The binder covers a patch of loops and short helical stretches on an NADPH-dependent carbonyl reductase from Protostomia. This surface mixes exposed aromatic and methionine side chains with charged and polar groups, and the binder is a mostly helical miniprotein of 88 residues.

Target sequence: MTRIAVVTGGNKGIGFCIVKQLCQKFNGIVYLTARNTNLGQAAVTELEKLGLKPHFHQLDVSDDDSVNVFKEYLSKTYNRLDILINNAAIAFKMDATDPFGIQAEETLKINYFGLKKVCNALYPLLKPHARVVHLSSGAGHLSKIPGASLRAKLSDPDLTEEDLDKLMNDFISSAKAGTHVEAGWPQSAYSVSKVGVSTLTRIHQKLFDKDAREDLVVNSVHPGFVDTDMTSHGRSSAFSRYRASMMTPDRGAQAPVYLALLPPNTDIKGKYIWSDNTVVDWLAESTPPL

Starting binder sequence: MSNSLNVNPPELARLVGKAMIEVLKRKGASDEEIQEKYEKLKKLGKGVDSSMEYLRKVFEFLEDEGFTEDDLNEFIQIFNKFMHKVFG

Predicted structure:
């Protein structure tokens, strides 16, 4: 049976490099998906120049119809899914002028709700030994939530997906009202979205542990501080050294691909993984030191 | 490709300022010098589209203001600590 891998947001950055590395290491068909068909097909063409053969399908994680079309395509064509890498995400630019509440809503729409929409549609196609990877962030660690009451709710072992959705919607509502900091949320909508993704990973693994399909694994991962920017190096050697110490997109793809290729019956499941493949205690008071 | 550091941009600028001030204090800079440089630093973010372009401008600014290689290394260490504490 030909195995199937899917990468969301695969047309650029870390996602492109994840597709590239899977094409090199995974025995099966790798789907590069992107919401913009032209950009996705251009990315496939670039990989074909390297002798690789990814497949393309359009996928907008925020669009119910797009997700359903892709689900039906995979169901009819293969009736299987072996690797799902949820990489599609946004972050607002430094000088964005949108009201914070709008930024919060749009960020959660893609990074949390869009990711969840893909999971809900595609999880029925997962086969035994399937590997799901959610791209999170160092900003997705529980300690990034200032409010102790919120941290207690997010870490509750009985938290349901419905409960988590309500918390994410409460953040959006409070952000629109300007009361989110008073409620215990951070100023970063990106961080809230990635904490949501890391929380969802724990919930999904508990569901996988009860599933009749054996050895279903989901992990979240911080890919590192990855330089996907096209900014020039300029005249400062210190900046050039600082930038060179950041991870390249290809290096940022390493941990997601490692997780996607974990061997059968791995103990690394429902975990929060660092860019160096180590398991990080998501409940700790802080992230690992530099 | 605007937010390559996966961070909140206004908080990035705050942490840059905090790290610069810390280095200046350790070097014994006067409050007047610190305030003058901080006001110049705040202007660097105007019209900047990406976090990495902002950081490029910051390093060039610090060099122009007389930060030595040792000062820049100290700035990097302090800035990374602040980034890690806030963004992990």
């Amino acid at each position: 049976m030909t195995r199937i891998a899917v990468v969301t947001g695969g047309n650029k950055g870390i996602g492109f490099c994840i597709v590239k590395q899977l094409c090199q290491k995974f025995n099966g068909i790798v789907y590069l998906t992107a919401r913009n068909t032209n950009l996705g097909q251009a990315a496939v063409t670039e990989l074909e120049k390297l002798g690789l053969k990814p497949h393309f399908h359009q996928l907008d994680v925020s669009d119910d119809d797009s997700v359903n079309v892709f689900k039906e395509y995979l169901s009819k064509t293969y009736n299987r899914l072996d690797i799902l890498i949820n990489n599609a995400a946004i972050a607002f630019k430094m000088d964005a002028t949108d009201p914070f509440g709008i930024q919060a809503e749009e960020t959660l729409k893609i990074n949390y709700f869009g990711l969840k929409k893909v999971c809900n549609a595609l999880y029925p196609l997962l086969k035994p030994h399937a590997r799901v990877v959610h791209l999170s962030s160092g900003a997705g660690h529980l300690s990034k939530i200032p409010g102790a009451s919120l941290r207690a709710k997010l870490s509750d072992p009985d938290l349901t997906e419905e409960d988590l959705d309500k918390l994410m919607n409460d953040f959006i509502s409070s952000a629109k009202a300007g009361t989110h900091v008073e409620a215990g949320w951070p100023q970063s909508a990106y961080s809230v979205s990635k904490v949501g993704v890391s929380t969802l990973t724990r919930i999904h693994q508990k569901l996988f542990d009860k599933d009749a399909r054996e050895d279903l694994v989901v992990n979240s991962v911080h890919p590192g501080f990855v330089d996907t920017d096209m900014t020039s190096h300029g005249r400062s050697s210190a900046f050039s050294r600082y930038r060179a110490s950041m991870m390249t997109p290809d290096r940022g793809a390493q941990a997601p691909v490692y997780l996607a290729l974990l061997p059968p019956n791995t103990d690394i499941k429902g975990k929060y993984i660092w860019s160096d493949n180590t398991v990080v205690d998501w409940l700790a008071e802080s992230t690992p030191p530099l | 490709m605007s937010n390559s550091l996966n961070v909140n941009p206004p908080e990035l600028a705050r942490l840059v300022g905090k790290a610069m001030i810390e280095v200046l204090k350790r070097k014994g800079a006067s409050d007047e010098e610190i305030q003058e440089k901080y006001e110049k630093l705040k202007k660097l973010g105007k019209g900047v589209d990406s976090s990495m372009e902002y950081l490029r401008k910051v390093f060039e600014f610090l060099e122009d203001e007389g930060f030595t290689e040792d000062d820049l290394n100290e700035f990097i260490q302090i800035f990374n600590k602040f980034m890690h504490k806030v963004f992990g």

All structures, and all verdicts on whether binding rises, falls or holds, come from computation rather than measurement. Each mutant carries one mutation in the binder and is compared with the parent sequence, meaning the best design up to that point.

## Mutant 1: Y54V

Y54V, in the binder's third helix, lowers predicted affinity. In the parent sequence, Y54 rests against M94 on a target loop, a favorable pairing of an aromatic ring with a flexible, sulfur-containing side chain. With valine, the complex can no longer be modelled with confidence, so there are no new contacts to examine. Valine is hydrophobic but probably too short to cover M94, and its branching close to the backbone also suits a helix less well.

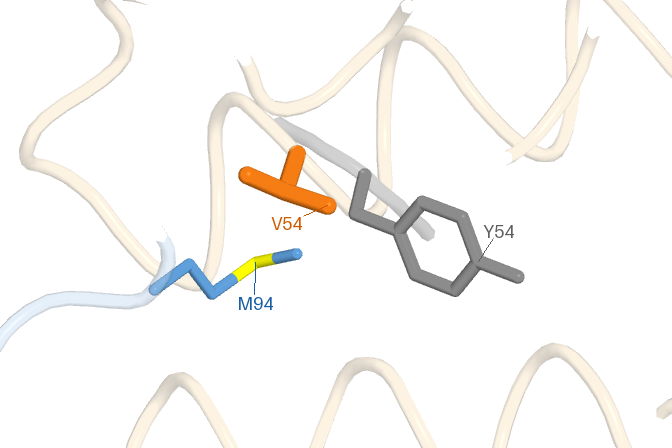
Y54V beside target M94, with the old side chain in gray, the new one in orange and the target in blue. These views use one predicted model apiece and draw its polar contacts as dashes; the description keeps to bonds found in a majority of the models.

## Mutant 2: E60Y

With E60Y, also in the third helix, predicted affinity is lower. The glutamate holds the target's R235 through a salt bridge, a hydrogen bond to its backbone and side-chain packing. The tyrosine mutant has no reliable placement on the target. A ring can stack on arginine, but this site seems to prefer a carboxylate, which can both pair with the charge and accept a hydrogen bond from the loop.

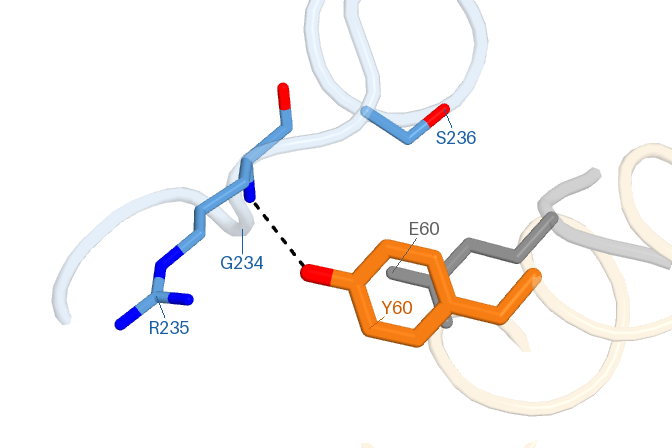
E60Y with target residues G234, R235 and S236.

## Mutant 3: L55W

Predicted affinity falls with the third-helix mutation L55W. Leucine sits against F239, on a target helix, whereas the binding mode with tryptophan is uncertain. Both side chains are hydrophobic, so shape is the likelier problem: the rigid double ring may not fit the space that leucine fills.

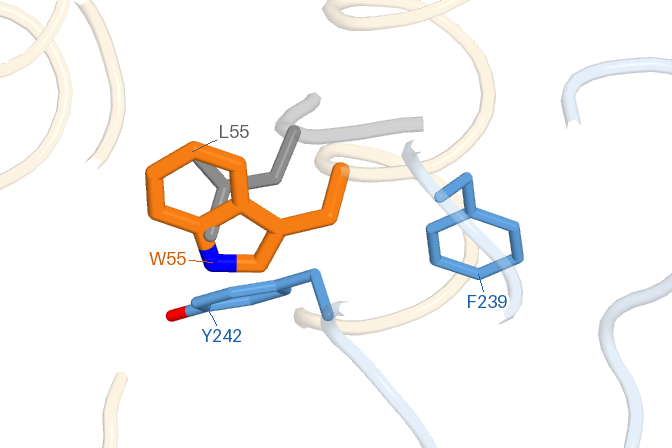
L55W near target F239 and Y242.

## Mutant 4: D64Y

D64Y, toward the end of the third helix, gives lower predicted affinity. Like its neighbor E60, the binder's D64 forms a salt bridge with target R235. Tyrosine removes that charge, and no dependable complex emerges. Taken with E60Y, this suggests that the arginine is best met by both acids, since neither makes up for a tyrosine in place of the other.

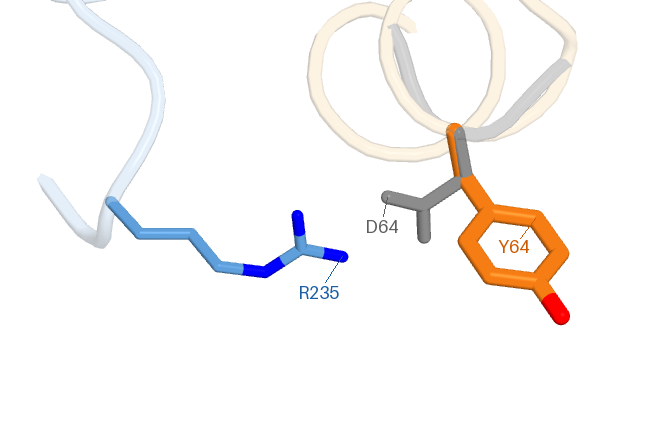
D64Y laid onto the parent's pose, next to target R235.

## Mutant 5: F59V

For F59V, in the middle of the third helix, predicted affinity is lower. The phenylalanine lies across A238, F239 and Y242, which form a largely nonpolar face on the target helix. The valine mutant cannot be positioned with any certainty. Its small side chain presumably leaves much of that face uncovered, so hydrophobic character alone appears insufficient.

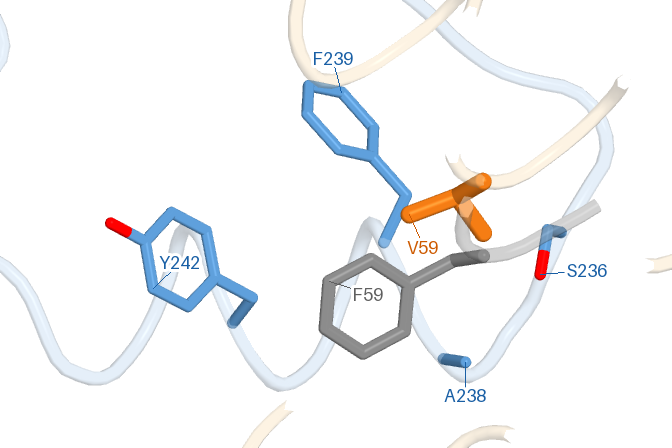
F59V with target S236, A238, F239 and Y242.

## Mutant 6: F59R

Putting arginine at the same position, F59R, lowers predicted affinity. The parent's ring contacts with target A238, F239 and Y242 give way to an unresolved binding mode. Arginine has the reach that valine lacks and can interact with aromatic rings, but here it would probably have to bury a positive charge, close to the target's own R241.

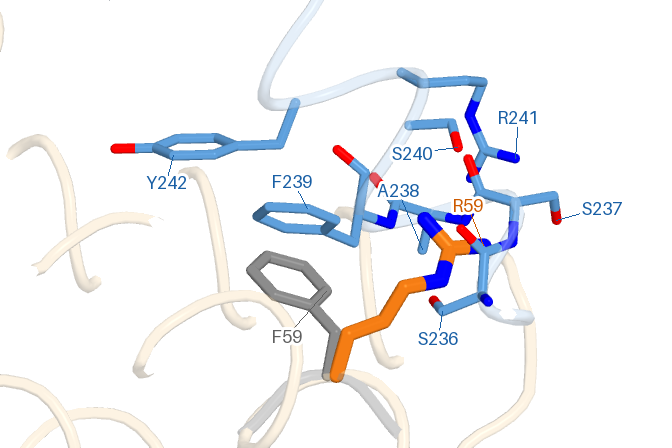
F59R laid onto the parent's pose, among target residues S236 through Y242.

## Mutant 7: F59D

The F59D mutant has lower predicted affinity, and its modelled complex is unreliable. Aspartate is short and strongly hydrated, a poor substitute for a ring lying on the target's A238, F239 and Y242. Since neither sign of charge is tolerated, the site seems to depend on nonpolar packing more than on electrostatics.

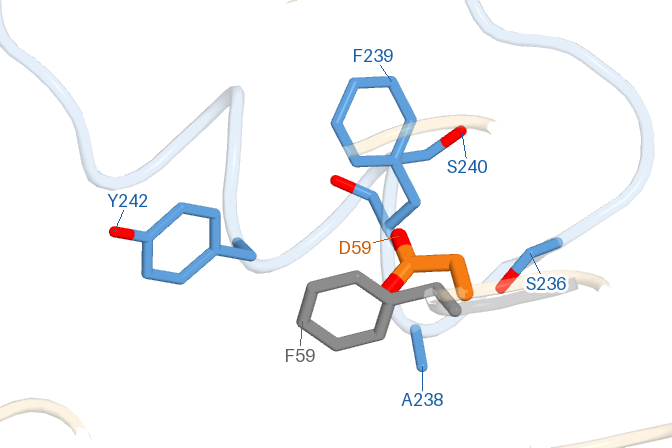
F59D laid onto the parent's pose, with target A238, F239 and Y242 and the serines S236 and S240.

## Mutant 8: P9Y

P9Y, at the start of the binder's first helix, leaves predicted affinity about the same. Proline touches K93 and M94 on the target loop, and tyrosine keeps only the M94 contact. The position evidently has room for a large ring, though the extra surface brings no clear benefit. The parent sequence keeps its proline.

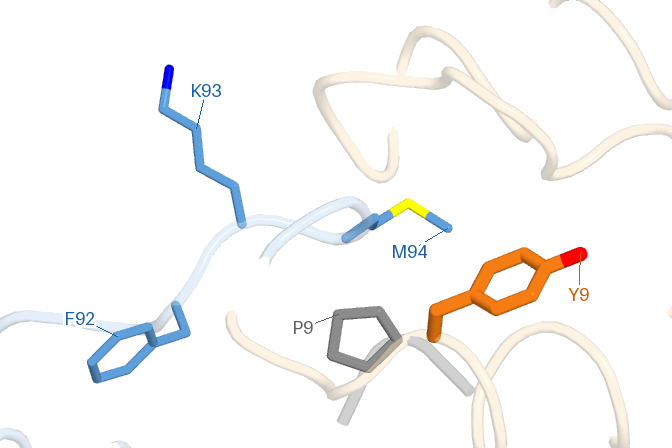
P9Y beside target F92, K93 and M94.

## Mutant 9: Y54G

Predicted affinity is lower for Y54G, in the third helix. Glycine removes the side chain that covered target M94, and the model settles on no trustworthy arrangement. Glycine can also loosen a helix, so the loss may be partly one of folding. Still, both valine and glycine are consistent with a need for a large side chain at position 54.

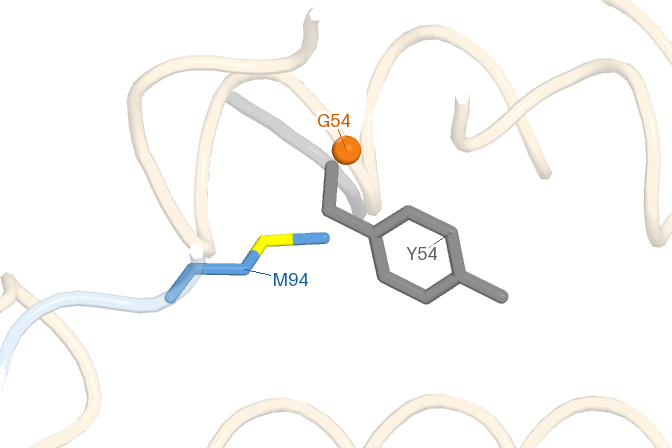
Y54G next to target M94.

## Mutant 10: F59H

F59H, in the third helix, results in lower predicted affinity. Histidine retains a flat ring where phenylalanine met target A238, F239 and Y242, yet the binder's placement becomes doubtful. The ring is smaller, and its nitrogens need hydrogen-bond partners that this face is unlikely to supply. Every substitution at position 59 fits the inference that it needs both size and nonpolar character.

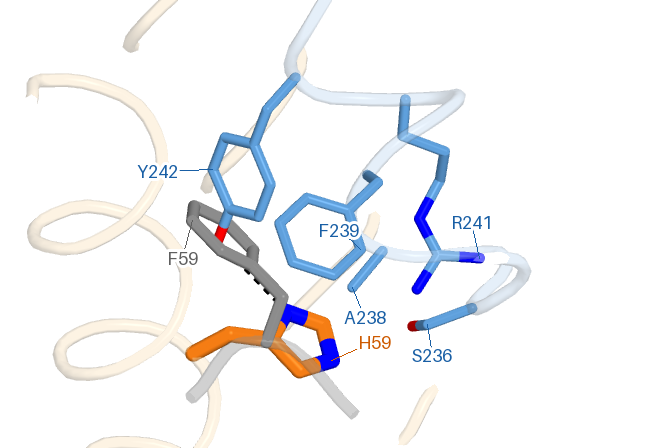
F59H with target S236, A238, F239, R241 and Y242.

## Mutant 11: K85W

With K85W, near the end of the binder's fourth helix, predicted affinity is higher. Residue 85 hydrogen-bonds to target K144 through its backbone both before and after the mutation, and the tryptophan side chain makes no evident contact of its own. Nearby, the binder's terminal G88 gains a backbone hydrogen bond to target T287.

These contacts do not fully explain the gain. Removing a positive charge near K144 may help, or tryptophan may settle the end of the helix. K85W is carried forward into the parent sequence.

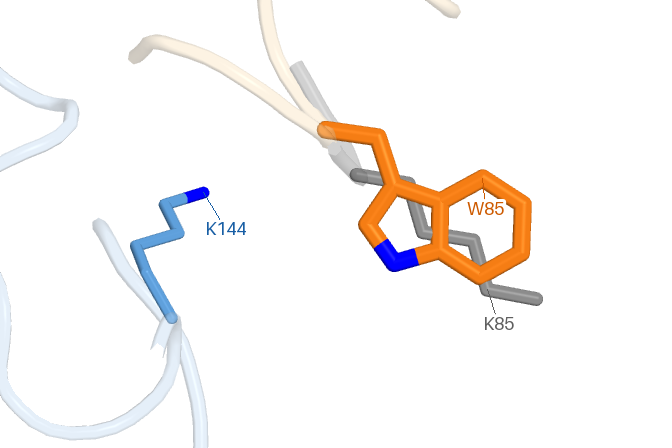
K85W near target K144.

## Mutant 12: N8D

N8D, in the binder's N-terminal loop, makes predicted affinity much higher. Asparagine only grazes target S188, A189 and Y190, whereas aspartate hydrogen-bonds to S188 and packs against both S188 and Y190. The two side chains are almost the same size, but a carboxylate is the stronger acceptor for a serine hydroxyl. A negative charge just before the first helix may also stabilize its start.

Contacts shift beyond the mutation as well. The binder's L5 gains packing on target F225 and a backbone-to-backbone hydrogen bond with V226, and the backbone of binder N6 now bonds to target Y190. Meanwhile, binder M1 leaves target I90, and binder M52 leaves target M246. A plausible reading is that the aspartate anchors a flexible segment and lets its neighbors seat more closely. N8D joins K85W in the parent sequence.

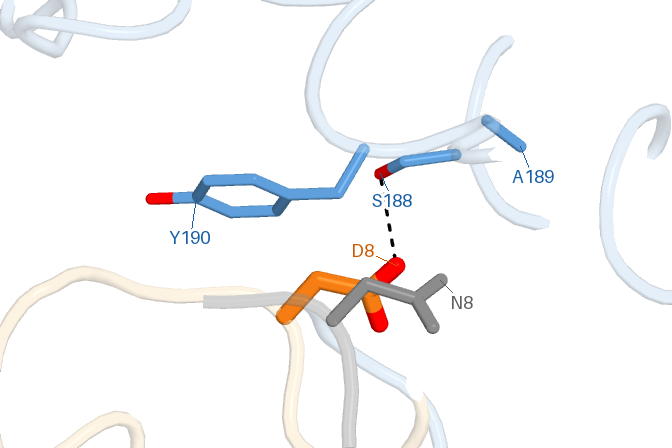
N8D with target S188, A189 and Y190.

## Mutant 13: P9G

Predicted affinity is essentially unchanged by P9G, at the start of the first helix. In the current parent, proline packs on target A91, K93 and M94. Glycine gives this up and makes a backbone-to-backbone hydrogen bond with target F92. The binder's P10 moves from target K93 and M94 to F92, while binder L12 and A13 pick up M94. Binder L5 loses its backbone bond with target V226.

The gains and losses appear to cancel. With tyrosine also neutral in the earlier parent, position 9 looks tolerant of very different sizes. The mutation is not kept.

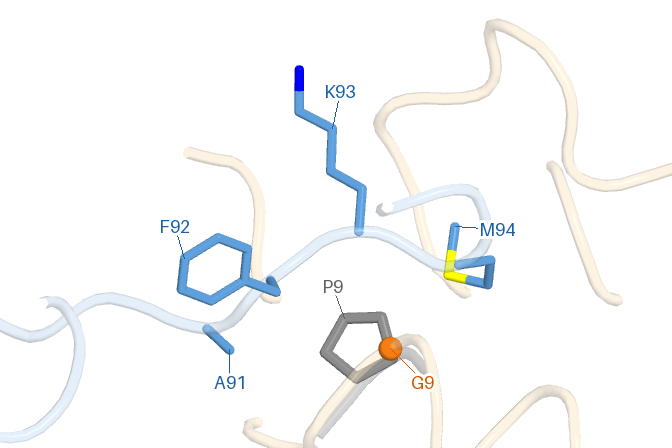
P9G along target A91, F92, K93 and M94.

## Mutant 14: F79P

F79P, within the fourth helix, makes predicted affinity much lower. The phenylalanine packs against target Y242, and with proline there is no credible model of the complex. Proline both removes the ring and breaks the helix's backbone hydrogen bonding, which could displace the binder's C-terminal contacts. This mutant cannot separate the two effects, and the parent sequence keeps F79.

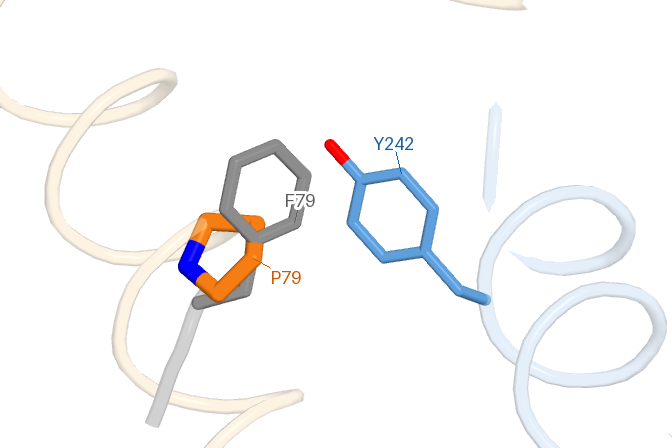
F79P beside target Y242.

## The resulting design

The best design carries N8D and K85W. Its predicted affinity is much higher than that of the starting binder, and its interface is modelled with confidence.

Final binder sequence: MSNSLNVDPPELARLVGKAMIEVLKRKGASDEEIQEKYEKLKKLGKGVDSSMEYLRKVFEFLEDEGFTEDDLNEFIQIFNKFMHWVFG

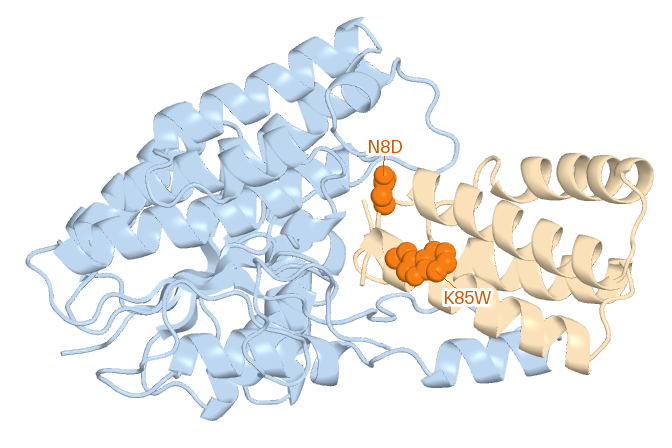
The whole final complex, with the target in pale blue, the binder in pale orange and the side chains changed by N8D and K85W as orange spheres.

## What this target wants

The predictions favor close nonpolar packing on the target helix bearing A238, F239 and Y242. The binder meets it with a large, nonpolar ring at position 59, a medium-sized aliphatic side chain at 55 and F79 on an unbroken helix, supported by the untested L72 and I76. On either side, they favor a large residue such as Y54 over target M94, and the acids E60 and D64 around target R235.

The predicted gains come from the binder's ends. Aspartate at position 8 is favored as a hydrogen-bond acceptor for target S188, with the preceding loop lying along target Y190, F225 and V226. Tryptophan is preferred to lysine at 85, although the contacts with target K144 and T287 run through the binder's backbone and the reason remains uncertain. Position 9 accepts proline, tyrosine or glycine with little predicted difference.

The predictions argue against small, polar or charged residues at 59, small ones at 54, tryptophan's bulk at 55, tyrosine in place of either acid facing target R235, and proline at 79 in the fourth helix.